A binder for this site on TsaE, a tRNA threonylcarbamoyladenosine biosynthesis protein from Chitinophagales, faces a mixed chemical problem. Oily helical side chains lie beside charged groups and polar loops, so it must cover the greasy parts without stranding groups that need water or a hydrogen-bond partner. The binder here is a nanobody. Every structure is computed and every verdict on binding is drawn from those models, with nothing measured.

Target sequence: MTKNFSLSSLERLPDLASEIFLFCPNKKIFALSGEMGSGKTTLIGALCRMLGVKDRVTSPTFPIVNEYYATGRISHIDLYRLNSISEVLNIGIEEYLAGNEYCFIEWPQLIKILLPSDTVFIKIECDKEKRKITITSS

Starting nanobody: QVQLVETGGGLVQPGGSLRLSCTASGFTFSSAMMTWYRQAPGKQRELVAVISADGSITNYTDSVRGRFTISRDNTKNMVYLQMNSLKPEDTAVYYCNVPISGSWGQGTQVTVSS

In silico complex, binder last:
């Protein structure tokens, strides 16, 4: 199933987060693709805030994994700096994928074959000041 | 242990109203997104409504939009579903859920029949 959203204002970001959860009930693994600066981390922040995270959500490009806590653990992973599946396995990604915990992954291209079949894919495309968000869920 | 107890179900005629309540314990309620699901006979559970931890963001499936209202009281650890203009297709067992923990209550039966 595929659904498209348009975002022309950051004020609508909380509403978009609620629409994503409504479209993807009971989904825990989210893989986000888009160009640098397209808004991947910003959208993850809105999703985390909807879930109840109070801490600031920032890009984990350098630490690779950030963990946030609300009622449970939420993992935020950025694979931008990794160059092989071996490197991703070394960070223990399988534990994040196998848990029944929310996991948000930026730059998932290297590991698409490792992702569970119920992974939600989010693609962010820039068109001037607007964003087109495409959600693919099984 | 997360514990969720739904109440307020019953038999009602088409066009009627019911208010469901969910009492939550065993977690930090004010820091958790809450949802209502329903399961009609012979069907899979479907998401009905979502509410953010502070209650500021709500959303609904198209079939109930404008008729159902989700709300919460963080001082009482309660989430509610006000159901107006009930239709026979709203007949189901209704469950509250904490998505992060994956926890469910036993549900409350809502039956809408003429």
């Amino acid at each position: 199933m595929t659904k498209n959203f348009s975002l022309s204002s950051l004020e609508r970001l909380p509403d978009l987060a609620s629409e994503i959860f409504l479209f993807c009930p009971n989904k825990k693994i989210f893989a986000l693709s888009g160009e640098m600066g397209s808004g991947k981390t910003t959208l993850i922040g809105a999703l985390c805030r909807m879930l109840g995270v109070k801490d600031r959500v920032t890009s984990p490009t350098f630490p690779i994994v950030n963990e946030y806590y609300a009622t449970g653990r939420i993992s935020h992973i950025d694979l931008y700096r990794l160059n092989s599946i071996s490197e991703v396995l070394n960070i223990g990604i399988e534990e994040y994928l196998a848990g029944n915990e929310y996991c948000f992954i930026e730059w998932p291209q290297l590991i698409k074959i490792l992702l569970p079949s119920d992974t939600v894919f989010i693609k962010i495309e820039c068109d001037k000041e607007k964003r087109k968000i495409t959600i693919t869920s099984s | 242990q997360v514990q969720l107890v739904e109440t307020g179900g019953g038999l009602v005629q088409p066009g009627g109203s019911l208010r469901l309540s969910c009492t939550a314990s065993g977690f930090t309620f004010s820091s958790a997104m809450m949802t209502w699901y329903r399961q009609a006979p012979g069907k899979q559970r479907e998401l009905v409504a979502v509410i953010s931890a502070d209650g500021s963001i709500t959303n609904y499936t198209d079939s109930v939009r404008g008729r159902f209202t989700i709300s919460r009281d963080n001082t009482k650890n309660m989430v509610y579903l006000q159901m107006n203009s009930l239709k026979p297709e709203d007949t189901a067992v209704y469950y509250c859920n904490v998505p992060i923990s994956g926890s469910w209550g036993q549900g409350t039966q809502v039956t809408v029949s003429s």

Residues are numbered sequentially along each chain, not by an antibody scheme. Every swap is in the nanobody, and each variant is built on and compared with the running best, initially the starting design.

What does p.Met33Leu do? Met33, in CDR1, rests against the target's Phe21, Met50 and Leu51, a hydrophobic patch on its helices.

Result: The swap is expected to hurt badly and is dropped. Leucine reaches the same three residues, and the binder's Ala53 gains a backbone hydrogen bond with target Met50, while the binder's Val50 loses its contact there. The contacts hardly explain so large a drop, but branched leucine may fit less well than slender, flexible methionine.

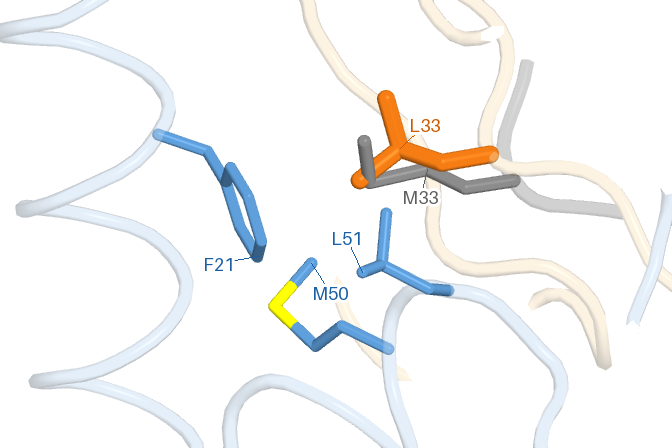
The p.Met33Leu swap beside target Phe21, Met50 and Leu51, with the old side chain gray, the new one orange and target residues blue. Dashes in these pictures mark polar contacts in a single prediction; the text counts only contacts that most of the models share.

How do p.Ile57Val and p.Ile100Gly fare together? Ile57 in CDR2 touches target Pro14 and Met50, while Ile100 in CDR3 lies against target Thr71, Gly72, Ile74 and Tyr102.

Result: The pair is expected to help and becomes the running best. Val57 keeps both partners, and Gly100 trades the side-chain contacts for a backbone hydrogen bond to the target's Asn100. The binder's Ser31, Ala53 and Asn59 gain contacts with target Ala70, Met50 and Leu22 respectively, while its Tyr37, Val50 and Pro99 each lose one. Shedding bulk may let the nanobody settle differently, though neither swap can be credited alone.

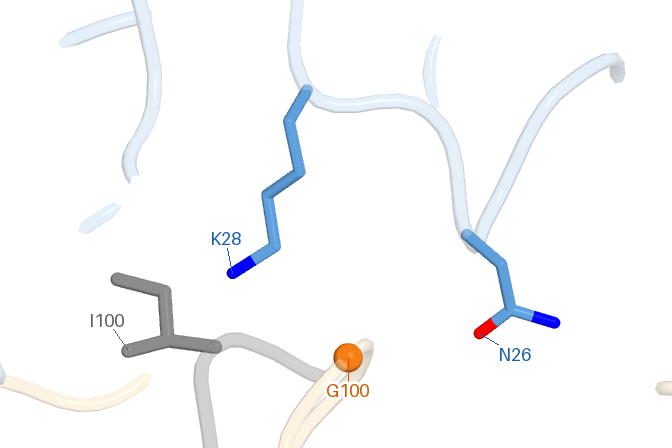
The p.Ile100Gly swap near target Asn26 and Lys28, with the old binder laid onto the new pose.

What follows from p.Met33Phe with p.Ser52Leu? Met33 sits on the hydrophobic patch, and Ser52 in CDR2 touches the same patch at target Met50.

Result: This variant is expected to hurt severely and is discarded. It yields no reliable bound structure, so new contacts cannot be read. Both replacements are bulkier, and either could crowd the patch.

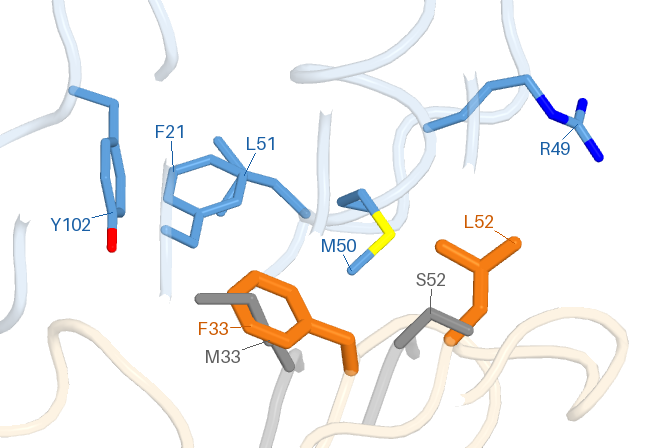
The p.Met33Phe and p.Ser52Leu swaps with target Phe21, Arg49, Met50, Leu51 and Tyr102.

What is the effect of p.Gly100Arg? The binder's Gly100 has no side chain and hydrogen-bonds through its backbone to the target's Asn100.

Result: Arginine is expected to hurt, so glycine stays. Arg100 touches target Thr71 and Gly72 and hydrogen-bonds to the Thr71 backbone. The binder's Phe27 also regains Thr71, and its Pro99 regains a backbone bond to target Lys28. Added contacts need not mean a better fit: a long side chain may restrict the loop, and its positive charge may sit poorly near Lys28.

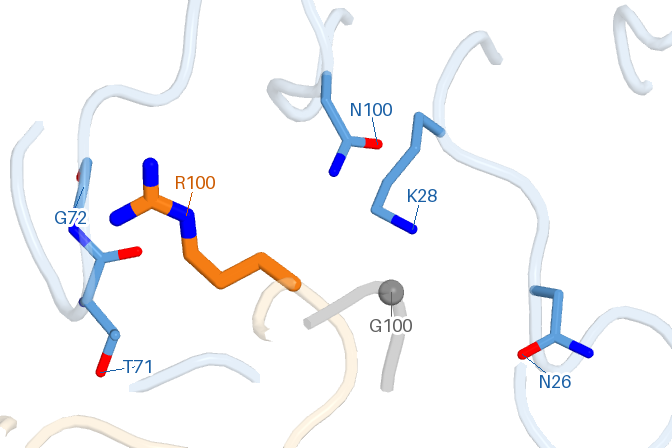
The p.Gly100Arg swap with target Asn26, Lys28, Thr71, Gly72 and Asn100.

How does the design respond to p.Ser31Arg and p.Ser52Thr? Ser31 in CDR1 touches target Ala70 and makes backbone hydrogen bonds with Thr71, and Ser52 meets target Met50.

Result: The combination is expected to hurt greatly and is set aside. Its placement on the target is too uncertain to interpret. Both serines lie close to the target, where a long arginine or even threonine's extra methyl might not fit.

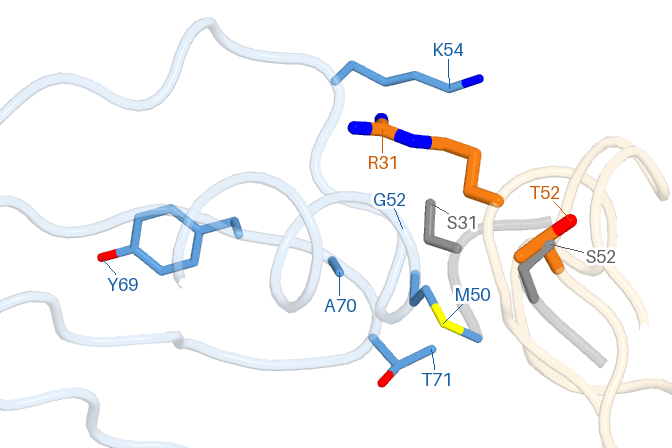
The p.Ser31Arg and p.Ser52Thr swaps with target Met50, Gly52, Lys54, Tyr69, Ala70 and Thr71.

What comes of p.Val50Ala plus p.Gly100Asp? Val50 in CDR2 only grazes target Ser18, Leu22 and Met50, and Gly100 bonds through its backbone to the target's Asn100.

Result: The two are expected to hurt a great deal, and neither is kept. No dependable pose emerges. Alanine could leave a gap, or aspartate could rob the loop of the freedom glycine gives it, but the effects cannot be separated.

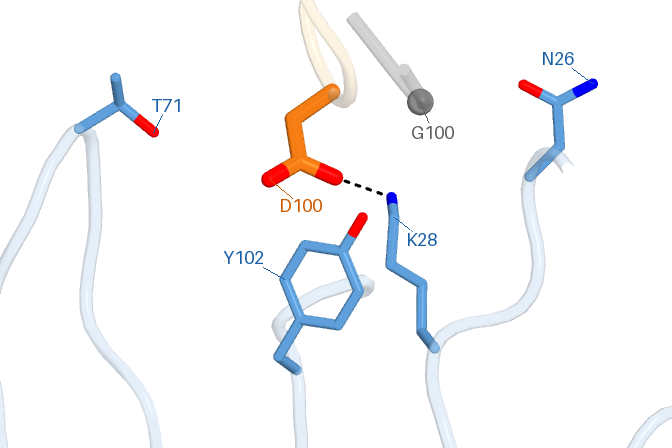
The p.Gly100Asp swap with target Asn26, Lys28, Thr71 and Tyr102.

Does p.Phe29Arg matter? Phe29 belongs to CDR1 and makes no consistent contact with the target.

Result: It is expected to help, and this variant becomes the running best. Arg29 has no lasting target contact either, and the binder's Ser31 loses its touch on target Ala70. The contacts do not explain the gain, which may come indirectly from a change in the shape of CDR1.

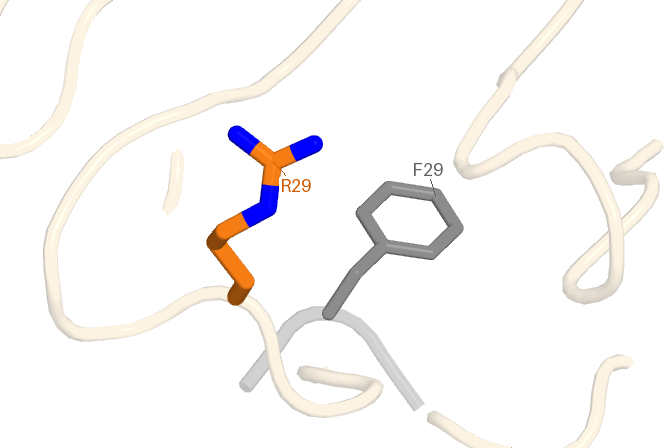
The p.Phe29Arg swap, with the old binder laid onto the new pose and no target residue close enough to be drawn.

How does p.Met33Leu fare now that the binder carries Arg29, Val57 and Gly100? Met33 still lies against target Phe21, Met50 and Leu51.

Result: Here too the swap is expected to hurt, though less steeply, and methionine is retained. Leucine touches the same three residues, with no changes elsewhere. Two losses in different backgrounds suggest that shape matters at this position as well as hydrophobicity.

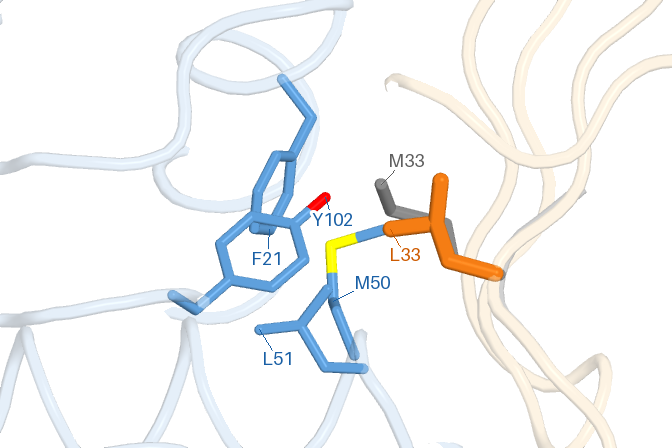
The p.Met33Leu swap with target Phe21, Met50, Leu51 and Tyr102.

What about p.Met33Phe paired with p.Asn59Asp? Met33 covers the hydrophobic patch, while Asn59 in CDR2 touches target Ser18 and hydrogen-bonds to both Ser18 and Glu19.

Result: Expected to hurt sharply, the pair is rejected. The model cannot place the binder with confidence. A rigid ring may not fit where methionine does, and aspartate would replace a hydrogen-bond donor with a negative charge beside Glu19. Either could be responsible.

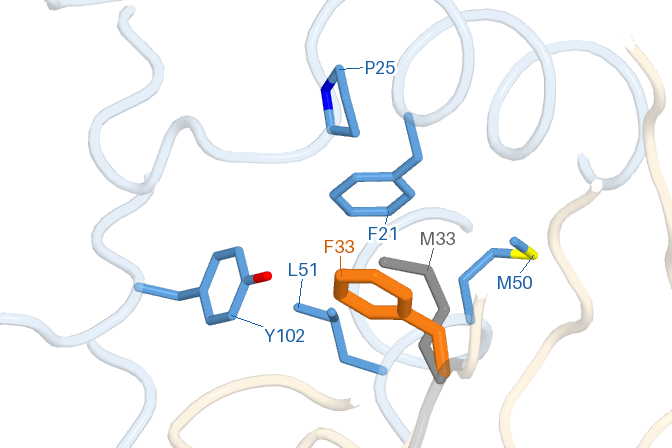
The p.Met33Phe swap with target Phe21, Pro25, Met50, Leu51 and Tyr102, the variant laid onto the earlier design's pose.

What happens with p.Ala53Ile? Ala53 in CDR2 shares a backbone-to-backbone hydrogen bond with target Met50.

Result: This single swap is expected to hurt heavily, and alanine remains. No trustworthy complex is predicted. A bond between backbones needs a close approach, which a bulky, branched side chain probably obstructs.

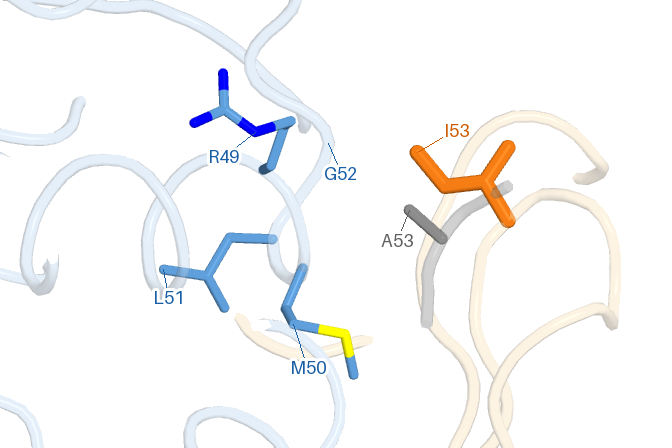
The p.Ala53Ile swap with target Arg49, Met50, Leu51 and Gly52.

Where do p.Ala32Thr and p.Pro99Arg lead? Ala32 in CDR1 brushes target Thr71, and Pro99 in CDR3 lightly touches target Pro25, Asn26, Lys28 and Tyr102.

Result: They are expected to hurt substantially and are not carried forward. Thr32 contacts target Thr71 and hydrogen-bonds to the Leu51 backbone. Arg99 lies against target Phe21 and Pro25, bonding to Tyr102 and the backbones of Cys24 and Lys27. The binder's Gly100 gains a backbone bond to target Lys28, while its framework Leu47 loses Pro25. Burying a charge among oily residues may cost more than these bonds repay, although Thr32 could share the blame.

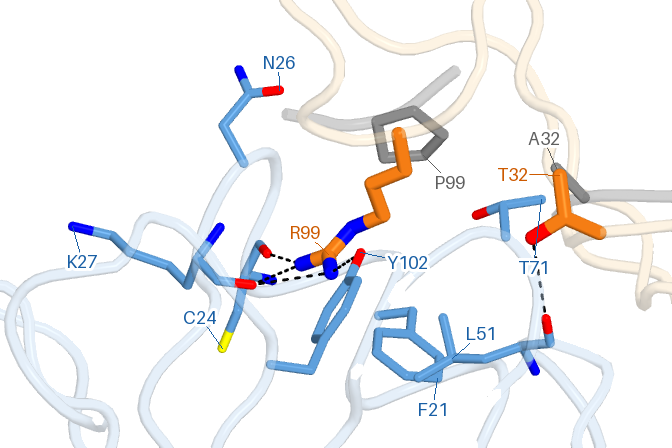
The p.Pro99Arg and p.Ala32Thr swaps with target Phe21, Cys24, Asn26, Lys27, Leu51, Thr71 and Tyr102.

What comes of p.Pro99Met and p.Gly102Glu? Pro99 only skims target Pro25, Asn26, Lys28 and Tyr102, and the binder's Gly102, also in CDR3, has no regular target partner.

Result: These swaps are expected to help, and both join the running best. Met99 settles against target Phe21, Pro25 and Leu51, Glu102 just reaches the target's Asn100, and Gly100 gains a backbone bond to target Lys28. A flexible, uncharged chain plausibly suits this hydrophobic spot, but its contribution is not isolated from that of Glu102.

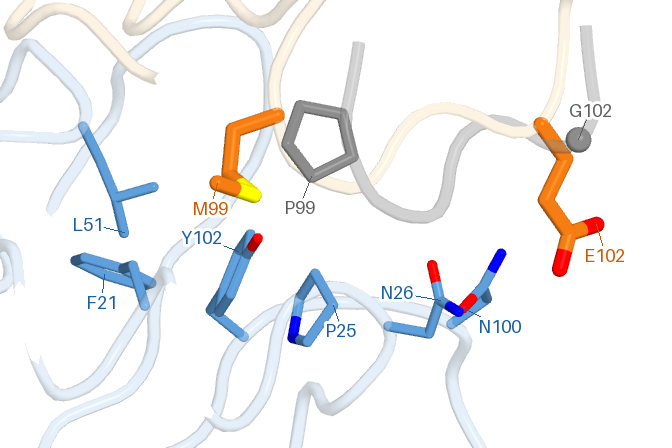
The p.Pro99Met and p.Gly102Glu swaps with target Phe21, Pro25, Asn26, Leu51, Asn100 and Tyr102.

What do p.Ala32Leu and p.Val98Leu do? Ala32 makes faint contact with target Leu51 and Thr71, and Val98 in CDR3 grazes Thr71.

Result: Together they are expected to hurt, leaving the running best unchanged. Leu32 lies against target Ala70 and Thr71, Leu98 still only grazes Thr71, and the binder's Met33 gains a backbone bond with target Leu51. These contacts do not account for the loss, though the added bulk might strain the binder's loops.

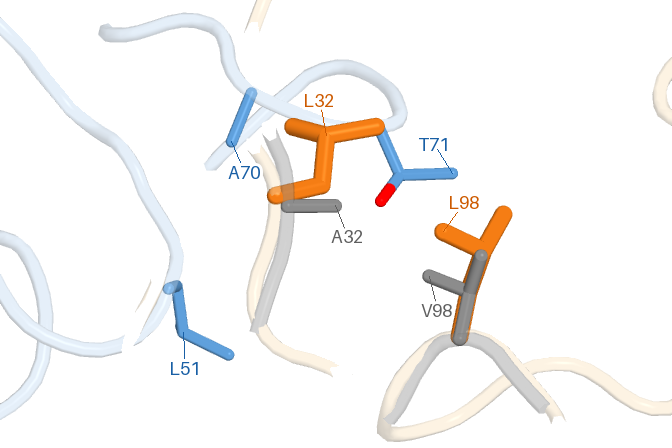
The p.Ala32Leu and p.Val98Leu swaps with target Leu51, Ala70 and Thr71.

And if p.Ala32Leu comes with p.Gly100Arg? Ala32 brushes target Leu51 and Thr71, while the Gly100 backbone now bonds to target Lys28.

Result: This pairing is expected to hurt badly and is dropped. Leu32 again meets target Ala70 and Thr71, and the binder's Val50 gains contact with target Met50, but Arg100 merely grazes Lys28, without the hydrogen bond. Losing that bond and bringing like charges together may explain part of the drop, consistent with arginine's earlier effect alone.

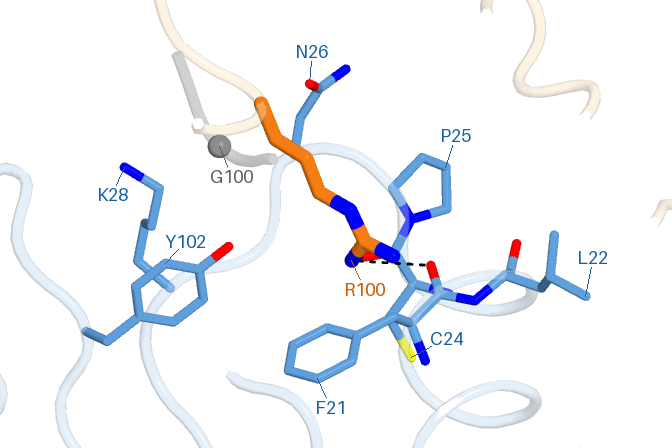
The p.Gly100Arg swap with target Phe21, Leu22, Cys24, Pro25, Asn26, Lys28 and Tyr102.

How do p.Val98Gln and p.Met99Phe fare? Val98 lightly touches target Thr71, and Met99 rests on target Phe21, Pro25 and Leu51.

Result: The variant is expected to hurt considerably and is not kept. Gln98 hydrogen-bonds to target Thr71, while Phe99 keeps Phe21 and Pro25 but exchanges Leu51 for Tyr102. The binder's Leu47 loses target Pro25, and Gly100 loses its bond to Lys28. The rigid ring may displace its neighbours, though glutamine could also contribute.

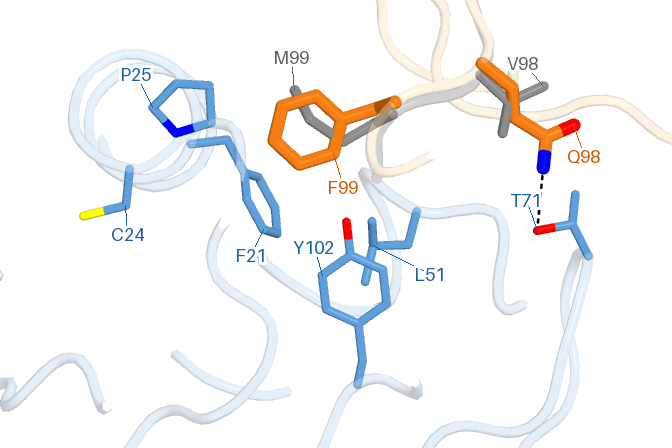
The p.Met99Phe and p.Val98Gln swaps with target Phe21, Cys24, Pro25, Leu51, Thr71 and Tyr102.

The best design overall carries p.Phe29Arg, p.Ile57Val, p.Pro99Met, p.Ile100Gly and p.Gly102Glu. It is predicted to bind far better than the start, and its interface is modelled with confidence.

Final nanobody: QVQLVETGGGLVQPGGSLRLSCTASGFTRSSAMMTWYRQAPGKQRELVAVISADGSVTNYTDSVRGRFTISRDNTKNMVYLQMNSLKPEDTAVYYCNVMGSESWGQGTQVTVSS

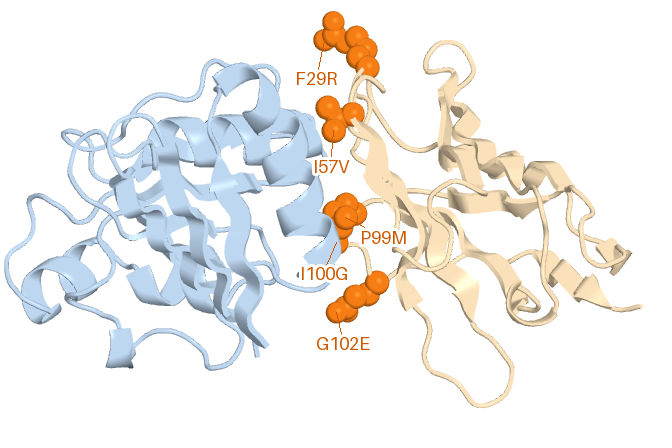
The whole final complex, with the target pale blue, the binder pale orange and the side chains that differ from the start shown as orange spheres.

For this target, the predictions favor flexible hydrophobic side chains at the centre: binder Met33 on target Phe21, Met50 and Leu51, and Met99 on Phe21, Pro25 and Leu51. Binder Leu47 covers target Leu22 and Pro25, Val57 covers Pro14 and Met50, and the neutral amide of Asn59 bonds to Ser18 and Glu19. Small residues are favored where the chains come close, with Ser52 and Ala53 beside target Met50 and Gly100 at Lys28. Arg29 is favored for reasons the contacts leave open.

The clearest things to avoid, each predicted to hurt alone, are leucine at binder position 33, isoleucine at 53 and arginine at 100. Evidence from paired swaps is weaker, but cautions against phenylalanine at 33 or 99, arginine at 99, aspartate at 59 or 100, and larger side chains at 31, 32, 52 or 98. Throughout, the predictions favor a side chain that fits over one that simply adds contacts.